# Substitutions in an antibody Fv designed against a DUF4222 protein

The target was a DUF4222 domain-containing protein from the Klebsiella/Raoultella group.

Target sequence: MFKLIQRGQVYADSHGWPVLIHSSDDKTVRYWRQGRINTASMDRFQNDFEPLSREEAHQIRAELEQSEHIKKLRAQRAA

Starting Fv, numbered sequentially along each chain: VH: QVQLVQSGAEVKKPGASVKVSCKAFGYTRRNPGIHWVRQAPGQGLEWVGWIGPKSGETNYAQKFQGRVTMTRDTSISTAYMELSRLRSDDTAVYYCARADPVRVALDIWGQGTMVTVSS VL: DIQMTQSPSSVSASVGDRVTIACRASESVDFFLNWYQQRPGKAPQLLIYAISRLHSGVPSRFSGSGSGTDFTLTINSLQPEDFATYYCQQSYDYPFTFGGGTKLEIK

Backbone model:
Amino acid sequence: MFKLIQRGQVYADSHGWPVLIHSSDDKTVRYWRQGRINTASMDRFQNDFEPLSREEAHQIRAELEQSEHIKKLRAQRAA
Amino acid sequence: QVQLVQSGAEVKKPGASVKVSCKAFGYTRRNPGIHWVRQAPGQGLEWVGWIGPKSGETNYAQKFQGRVTMTRDTSISTAYMELSRLRSDDTAVYYCARADPVRVALDIWGQGTMVTVSS
Amino acid sequence: DIQMTQSPSSVSASVGDRVTIACRASESVDFFLNWYQQRPGKAPQLLIYAISRLHSGVPSRFSGSGSGTDFTLTINSLQPEDFATYYCQQSYDYPFTFGGGTKLEIK
């Protein structure tokens, strides 16, 4: 079943931890992890990741967004 | 309501193996990742590793690499941890715990399984 | 691996006291800092997640604070059931390491 994968959605990765979606196209999904963008193929993503519900995502999204933003800023300053 | 129930206490000799089970009850929404944490008598908590919810992918703490195997049987909602080549310093209570992606924490714990390794 | 250091390792206190327990990470763990309570002879129980969020059923006398690498668990007006060992844990990156624990004793 194909679902629209959009920026700001939250999925559980293959280990059961939440990741924040950056973007997707018809072949890949990009998501934030530890201040960096990671890429998964659409096939791998659909097999290994699970969406959090809107209610579940609402509970953790702000923390994830802030965390990824801070990690990104720290990575930029170190470079 | 979700519960994790573990197998009973074990007494083993050095060099043997032990396999601890962790059966989930009341699990109705999402198969959780299962983490294993041990606690030697009078000591703190030590993360052993985990097994993922969908792929069965595992990640072990370096100290246990090569001696621990985590598996699962989804048909009976049970996770297993097997530790081989036991030594006396493996004497501990072994806990399984559920990973919660919303809280990013171990929100439900089994009752623990005492493993005693003695000559 | 991210190392988690708790202090003090033990503390004696009376019912009604305020107690503060510190936890320090060897590198930033952002908001992925949890606290667990373990009563004698029992499994650990989740107390606080995401630095400061109380788990369901946890009394409001518990609070968490901190950021990045330095974190604090505070218990206001200690009750008899609060005498336990407290562990911090980072859930930022594998392996999910725990602090060494702080044993809270009466008196």
């Amino acid at each position: 079943m194909f679902k629209l994968i959009q920026r700001g959605q939250v999925y559980a990765d293959s280990h059961g931890w939440p990741v924040l979606i950056h973007s997707s196209d018809d072949k890949t999904v990009r998501y934030w992890r530890q201040g960096r963008i990671n890429t998964a193929s659409m096939d791998r993503f659909q097999n290994d990741f699970e969406p959090l519900s809107r209610e579940e995502a609402h509970q953790i999204r702000a923390e994830l967004e802030q965390s990824e933003h801070i990690k990104k800023l720290r990575a930029q300053r170190a470079a | 309501q979700v519960q994790l129930v573990q197998s009973g206490a074990e007494v083993k000799k050095p060099g043997a193996s032990v396999k601890v089970s962790c059966k989930a009850f009341g699990y109705t929404r999402r198969n959780p990742g299962i983490h294993w944490v041990r606690q030697a008598p009078g000591q703190g908590l030590e993360w052993v590793g985990w097994i993922g919810p969908k792929s069965g992918e595992t990640n072990y703490a370096q100290k246990f690499q090569g001696r621990v195997t985590m598996t699962r049987d989804t048909s009976i909602s049970t996770a297993y941890m097997e530790l081989s080549r036991l030594r006396s310093d493996d004497t501990a209570v072994y806990y399984c715990a559920r990973a919660d992606p919303v809280r990013v924490a171990l929100d439900i714990w089994g009752q623990g399984t005492m493993v005693t390794v003695s000559s | 691996d991210i190392q988690m250091t708790q202090s003090p390792s033990s503390v004696s206190a009376s019912v009604g006291d305020r107690v503060t327990i510190a936890c320090r990470a060897s590198e930033s763990v952002d908001f992925f800092l949890n606290w667990y309570q373990q009563r004698p002879g029992k499994a650990p129980q989740l107390l606080i997640y995401a630095i400061s969020r109380l788990h369901s059923g946890v009394p409001s006398r518990f609070s968490g604070s901190g950021s990045g690498t330095d974190f604090t668990l505070t218990i206001n007006s200690l009750q008899p059931e609060d005498f336990a060992t407290y562990y911090c844990q980072q859930s930022y990156d594998y392996p999910f390491t725990f602090g060494g624990g702080t044993k809270l004793e009466i008196k």

All structures and effects on binding were computational predictions rather than measurements.

1. The first trial changed VH arginine 103 to tyrosine and VL aspartate 93 to serine. The arginine had made no stable contact, and the aspartate had grazed target Gln34. The modeled complex suggested much tighter binding, and the variant became the parent sequence. In a shifted pose, VH Tyr103 hydrogen-bonded to the target's Gln59 backbone and lay against its Ile60 and Glu63, while VL Ser93 brushed target Trp17. The ring plausibly anchored the loop on this helix, although neither substitution was tested alone.

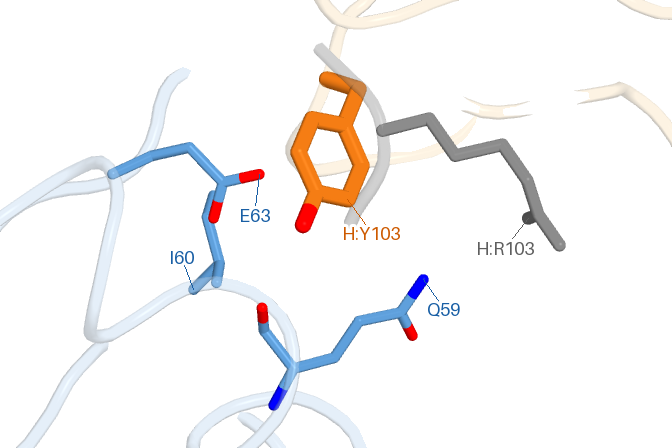
VH arginine 103 (old side chain, gray) to tyrosine (new, orange), with target Gln59, Ile60 and Glu63 (blue). In every panel, a dashed line is a polar contact in that particular model; some don't hold up in repeat predictions, and the text doesn't count them.

2. VH arginine 30 to lysine was paired with VH tyrosine 103 to arginine. VH Arg30 had formed salt bridges with target Glu50 and Glu56, and the tyrosine had held the helix. When introduced, the pair was predicted to impair binding severely. No reliable pose emerged, so contacts could not explain the result.

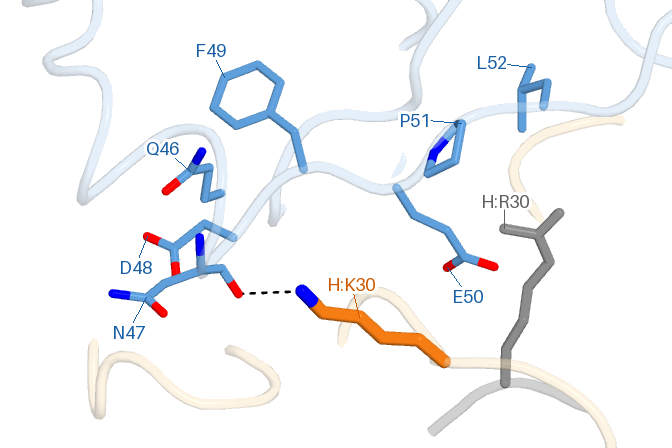
VH arginine 30 to lysine, with target residues Gln46 through Leu52.

3. Next came VH valine 102 to glycine and VL serine 93 to asparagine. The valine had rested on target Ala12, Pro18, Leu52 and Ile60, whereas the serine had been peripheral. According to the model, the pair likely enhanced binding, and both substitutions entered the parent sequence. VH Gly102 formed a backbone-to-backbone hydrogen bond with target Gly16, and VL Asn93 remained peripheral. Removing a branched side chain may have let the backbones meet, though the two effects were not separated.

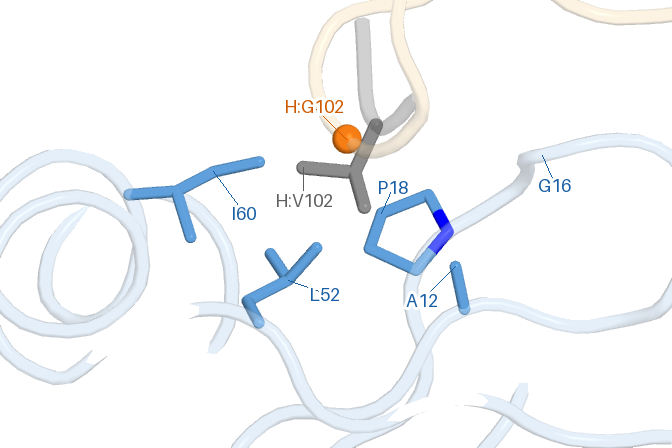
VH valine 102 to glycine, with target Ala12, Gly16, Pro18, Leu52 and Ile60.

4. VH tyrosine 103 to arginine was combined with VL phenylalanine 32 to asparagine. The tyrosine had engaged target Gln59, Ile60 and Glu63, and the phenylalanine target Trp17 and Pro18. The predicted grip loosened, and the parent sequence was kept. VH Arg103 made polar bonds to target Gln59 and Glu63, but VL Asn32 only skimmed target Trp17. Polar contacts apparently could not replace the packing of two rings.

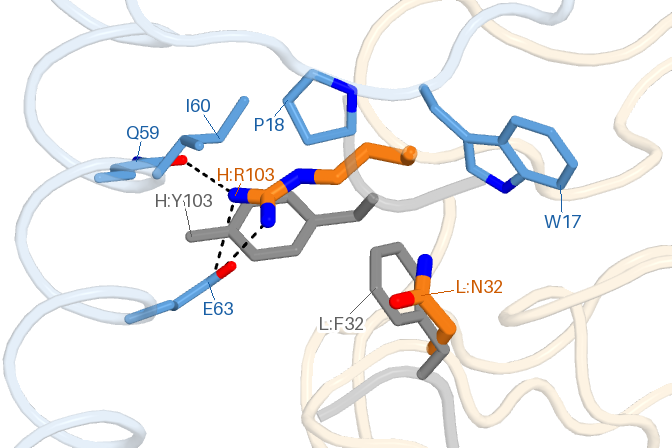
VH tyrosine 103 to arginine and VL phenylalanine 32 to asparagine, with target Trp17, Pro18, Gln59, Ile60 and Glu63.

5. This trial changed VH tyrosine 103 to leucine and VL tyrosine 94 to leucine. The former had held the helix, while the latter had packed against target His15 and Trp17 and hydrogen-bonded to the histidine. Predicted binding deteriorated sharply relative to the parent sequence. VH Leu103 hardly reached the target, and VL Leu94 retained only target Trp17. Hydrophobicity without an aromatic ring's reach seemed insufficient at one or both sites.

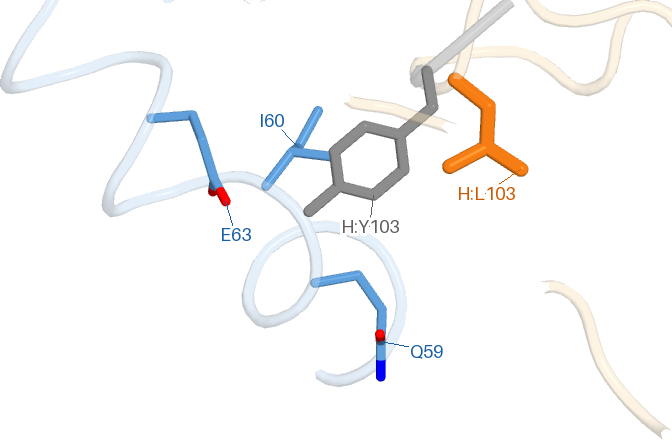
VH tyrosine 103 to leucine, with target Gln59, Ile60 and Glu63.

6. VL phenylalanine 31 to arginine accompanied VL alanine 50 to lysine. The phenylalanine had covered target Ile60, Glu63, Leu64 and Ser67, and the alanine had grazed that glutamate. The modeled complex indicated much looser binding. Both new residues formed salt bridges with target Glu63, while VH Tyr103 lost its hydrogen bonds. Pairing more charges with one glutamate probably did not repay the lost bonds and nonpolar packing.

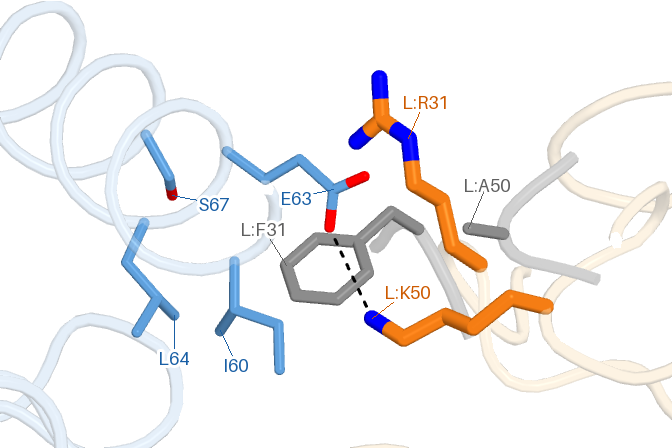
VL phenylalanine 31 to arginine and alanine 50 to lysine, with target Ile60, Glu63, Leu64 and Ser67.

7. VH proline 101 to alanine was tested with VL phenylalanine 32 to leucine. The proline had sat against target Gly16, and the phenylalanine against target Trp17 and Pro18. In this binder, the pair impaired predicted binding. Both replacements made only glancing contacts, and VH Tyr103 and VL Arg53 lost their bonds to the target's Gln59 backbone. A more flexible CDR-H3, poorer coverage of the tryptophan, or both may have been responsible.

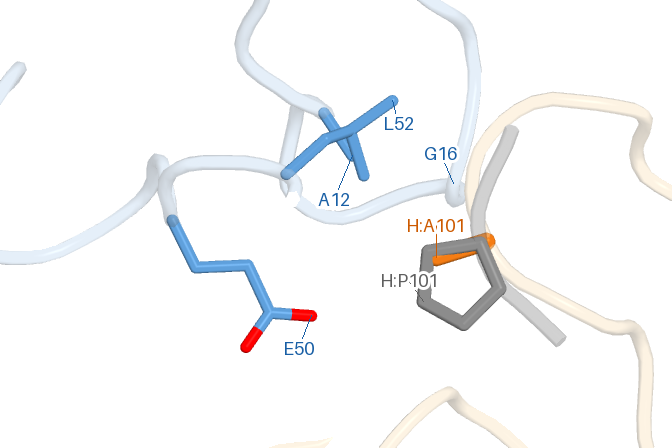
VH proline 101 to alanine, with target Ala12, Gly16, Glu50 and Leu52.

8. The substitutions were VL phenylalanine 31 to proline and VL tyrosine 92 to alanine. The phenylalanine had lain along the helix, and the tyrosine had lightly touched target Trp17, Gln34 and Lys71. By the model's account, binding was likely much diminished. VL Pro31 retained only target Glu63, VL Ala92 remained marginal, and VL Asp30 lost its bonds to target Ser67 and Lys71. Proline may have both reduced the packing surface and distorted CDR-L1.

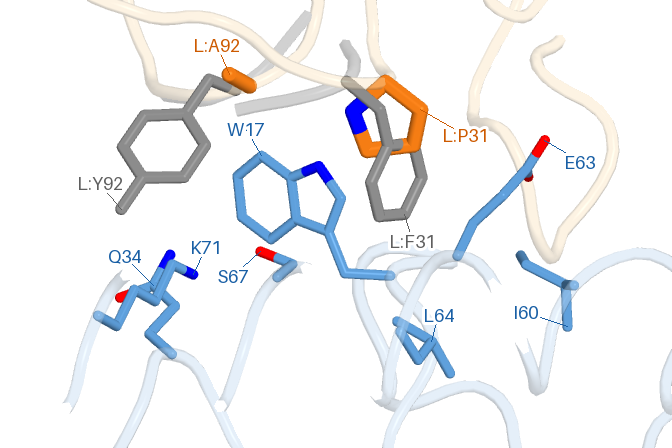
VL phenylalanine 31 to proline and tyrosine 92 to alanine, with target Trp17, Gln34, Ile60, Glu63, Leu64, Ser67 and Lys71.

9. VL aspartate 30 to tyrosine was paired with VL arginine 53 to serine. The aspartate had bonded to target Ser67 and Lys71, and the arginine to the target's Gln59 backbone and Glu63. The variant's computed grip loosened. VL Tyr30 leaned on target Lys71 and hydrogen-bonded to target Arg74, while VL Ser53 scarcely reached the helix. Losing the salt bridges probably outweighed the new contacts.

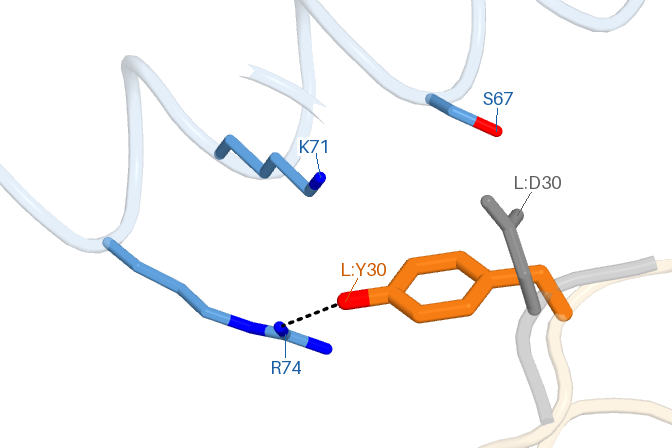
VL aspartate 30 to tyrosine, with target Ser67, Lys71 and Arg74.

10. This trial changed VH proline 53 to alanine and VL tyrosine 94 to phenylalanine. The proline had brushed target Ser14, and the tyrosine had engaged target His15 and Trp17. Predicted binding held about steady, and the parent sequence was retained. VH Ala53 made no lasting contact, and VL Phe94 kept the packing without the hydrogen bond. The ring therefore appeared to matter more than its hydroxyl.

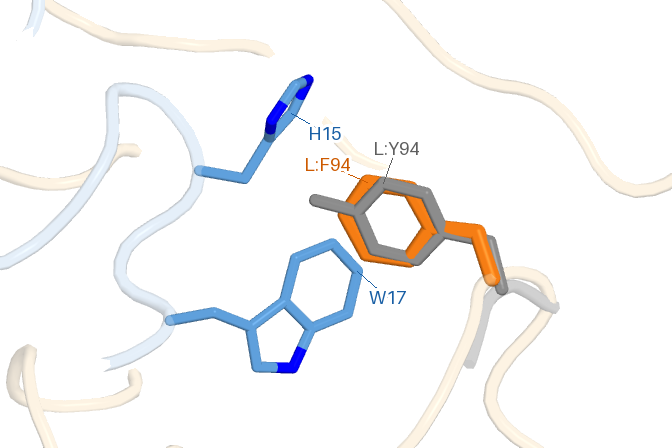
VL tyrosine 94 to phenylalanine, with target His15 and Trp17.

11. VL aspartate 30 to serine was combined with VL asparagine 93 to serine. The aspartate had bonded to target Ser67 and Lys71, and the asparagine had skimmed target Trp17 and Gln34. The modeled complex suggested essentially unchanged binding, and neither substitution was adopted. VL Ser30 kept the hydrogen bond to target Ser67 but not the salt bridge, and VL Ser93 stayed peripheral. That bridge seemed dispensable, which pointed to the lost hydrogen bond or VL Arg53 as the likelier cost in trial 9.

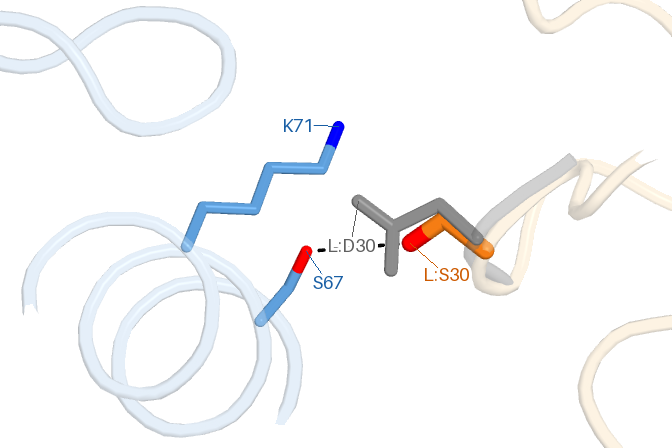
VL aspartate 30 to serine, with target Ser67 and Lys71.

12. Within CDR-H3, VH tyrosine 103 to methionine accompanied VH valine 104 to glutamate. The tyrosine had held the helix, and the valine had rested on target Trp17. Once introduced, these substitutions were predicted to impair binding greatly. The variant could not be placed with confidence, leaving its contacts unknown. Losing the ring and placing a charge at a nonpolar contact were both possible causes.

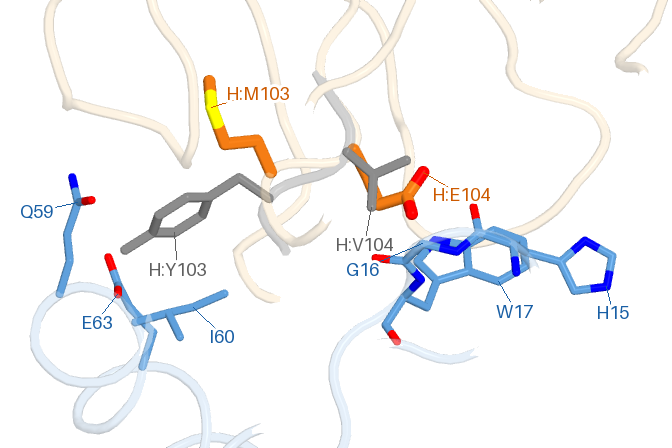
VH tyrosine 103 to methionine and valine 104 to glutamate, overlaid on the parent's pose, with target His15, Gly16, Trp17, Gln59, Ile60 and Glu63.

13. VH proline 101 to tyrosine was tested with VL arginine 53 to asparagine. The proline had contacted target Gly16, and the arginine target Gln59 and Glu63. The model implied that binding likely fell steeply. The pose shifted, VH Tyr101 made only faint contacts, and VL Asn53 hydrogen-bonded to target Gln59 but offered no salt bridge. VH Tyr103 also lost its bond to the target backbone, so added bulk or lost charge may have unseated the loop.

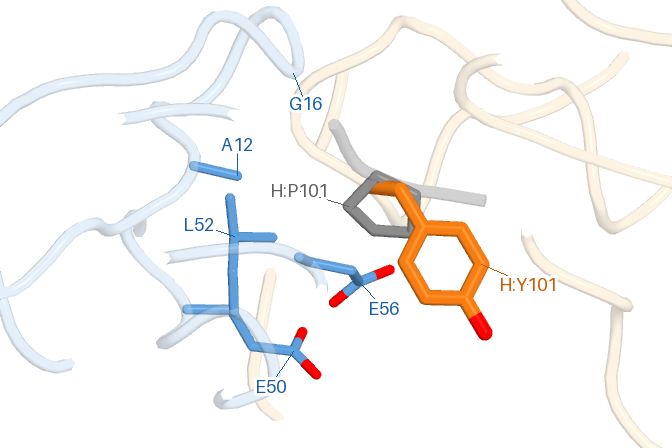
VH proline 101 to tyrosine, with target Ala12, Gly16, Glu50, Leu52 and Glu56.

14. The substitutions were VH glycine 52 to serine and VH glycine 102 to alanine. The first glycine had lacked stable contacts, and the second had bonded to the target's Gly16 backbone. The predicted grip slackened. VH Ser52 gained no contact, while VH Ala102 kept the bond and added packing against target Leu52. The contacts did not explain the decline, although either site may have favored a conformation more accessible to glycine.

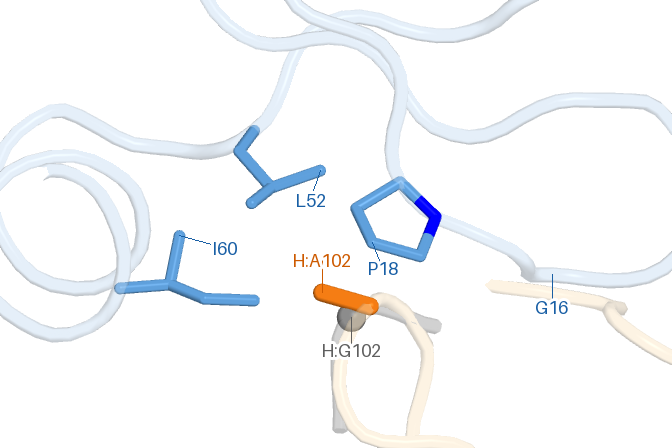
VH glycine 102 to alanine, with target Gly16, Pro18, Leu52 and Ile60.

15. VH proline 101 to serine was paired with VL phenylalanine 32 to leucine. The proline had packed against target Gly16, and the phenylalanine against target Trp17 and Pro18. Computed binding deteriorated greatly relative to the parent sequence. Both new residues merely grazed the target, and VH Tyr103 and VL Phe31 lost some helix packing. Because trial 7 shared the leucine and declined less, serine appeared less suitable than alanine at VH 101, perhaps owing to its polarity.

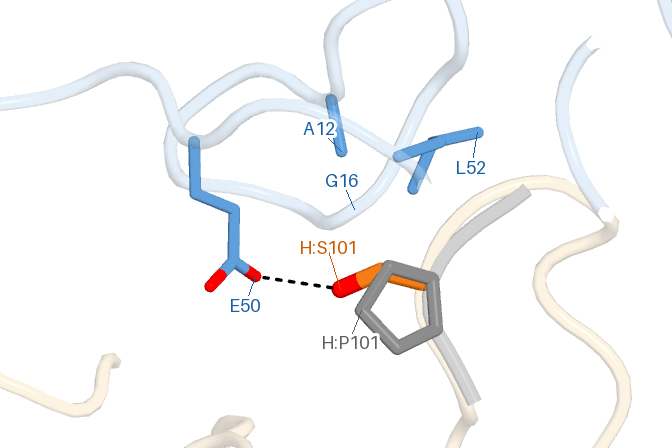
VH proline 101 to serine, with target Ala12, Gly16, Glu50 and Leu52.

The best design overall came from trial 3 and differed from the start by VH valine 102 to glycine, VH arginine 103 to tyrosine and VL aspartate 93 to asparagine. Its predicted binding was far better than that of the start, and its interface was modeled with moderate confidence.

Final sequence: VH: QVQLVQSGAEVKKPGASVKVSCKAFGYTRRNPGIHWVRQAPGQGLEWVGWIGPKSGETNYAQKFQGRVTMTRDTSISTAYMELSRLRSDDTAVYYCARADPGYVALDIWGQGTMVTVSS VL: DIQMTQSPSSVSASVGDRVTIACRASESVDFFLNWYQQRPGKAPQLLIYAISRLHSGVPSRFSGSGSGTDFTLTINSLQPEDFATYYCQQSYNYPFTFGGGTKLEIK

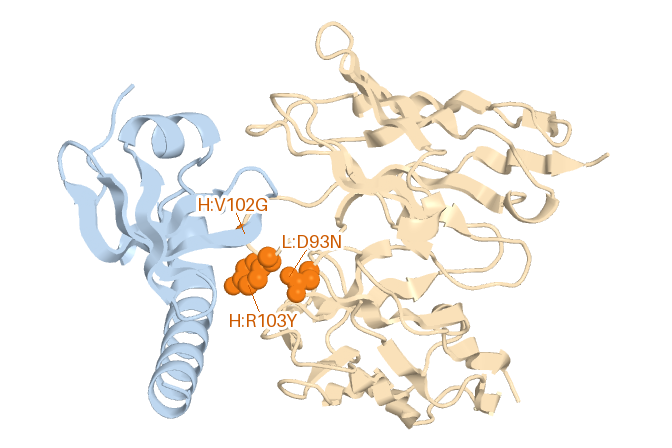
The final complex, with the target pale blue, the binder pale orange and side chains differing from the start as orange spheres.

The predictions favored a binder that held two target surfaces, although paired substitutions left most individual preferences as inferences. On the target helix from Gln59 to Lys71, they favored aromatic packing by VH Tyr103 and VL Phe31, a salt bridge from VL Arg53, and a small hydrogen-bonding residue, aspartate or serine, at VL 30. Along target His15 to Pro18, they favored VH Pro101 and Gly102 against the backbone, with nonpolar VH Val104, VL Phe32, VL Phe96 and either tyrosine or phenylalanine at VL 94 surrounding target Trp17. VH Arg30 additionally paired with target Glu50 and Glu56. The predictions disfavored variants that exchanged the packing rings for aliphatic, polar or charged side chains, altered the proline–glycine pair, replaced VH Arg30 or VL Arg53, or placed an acidic residue at VH 104.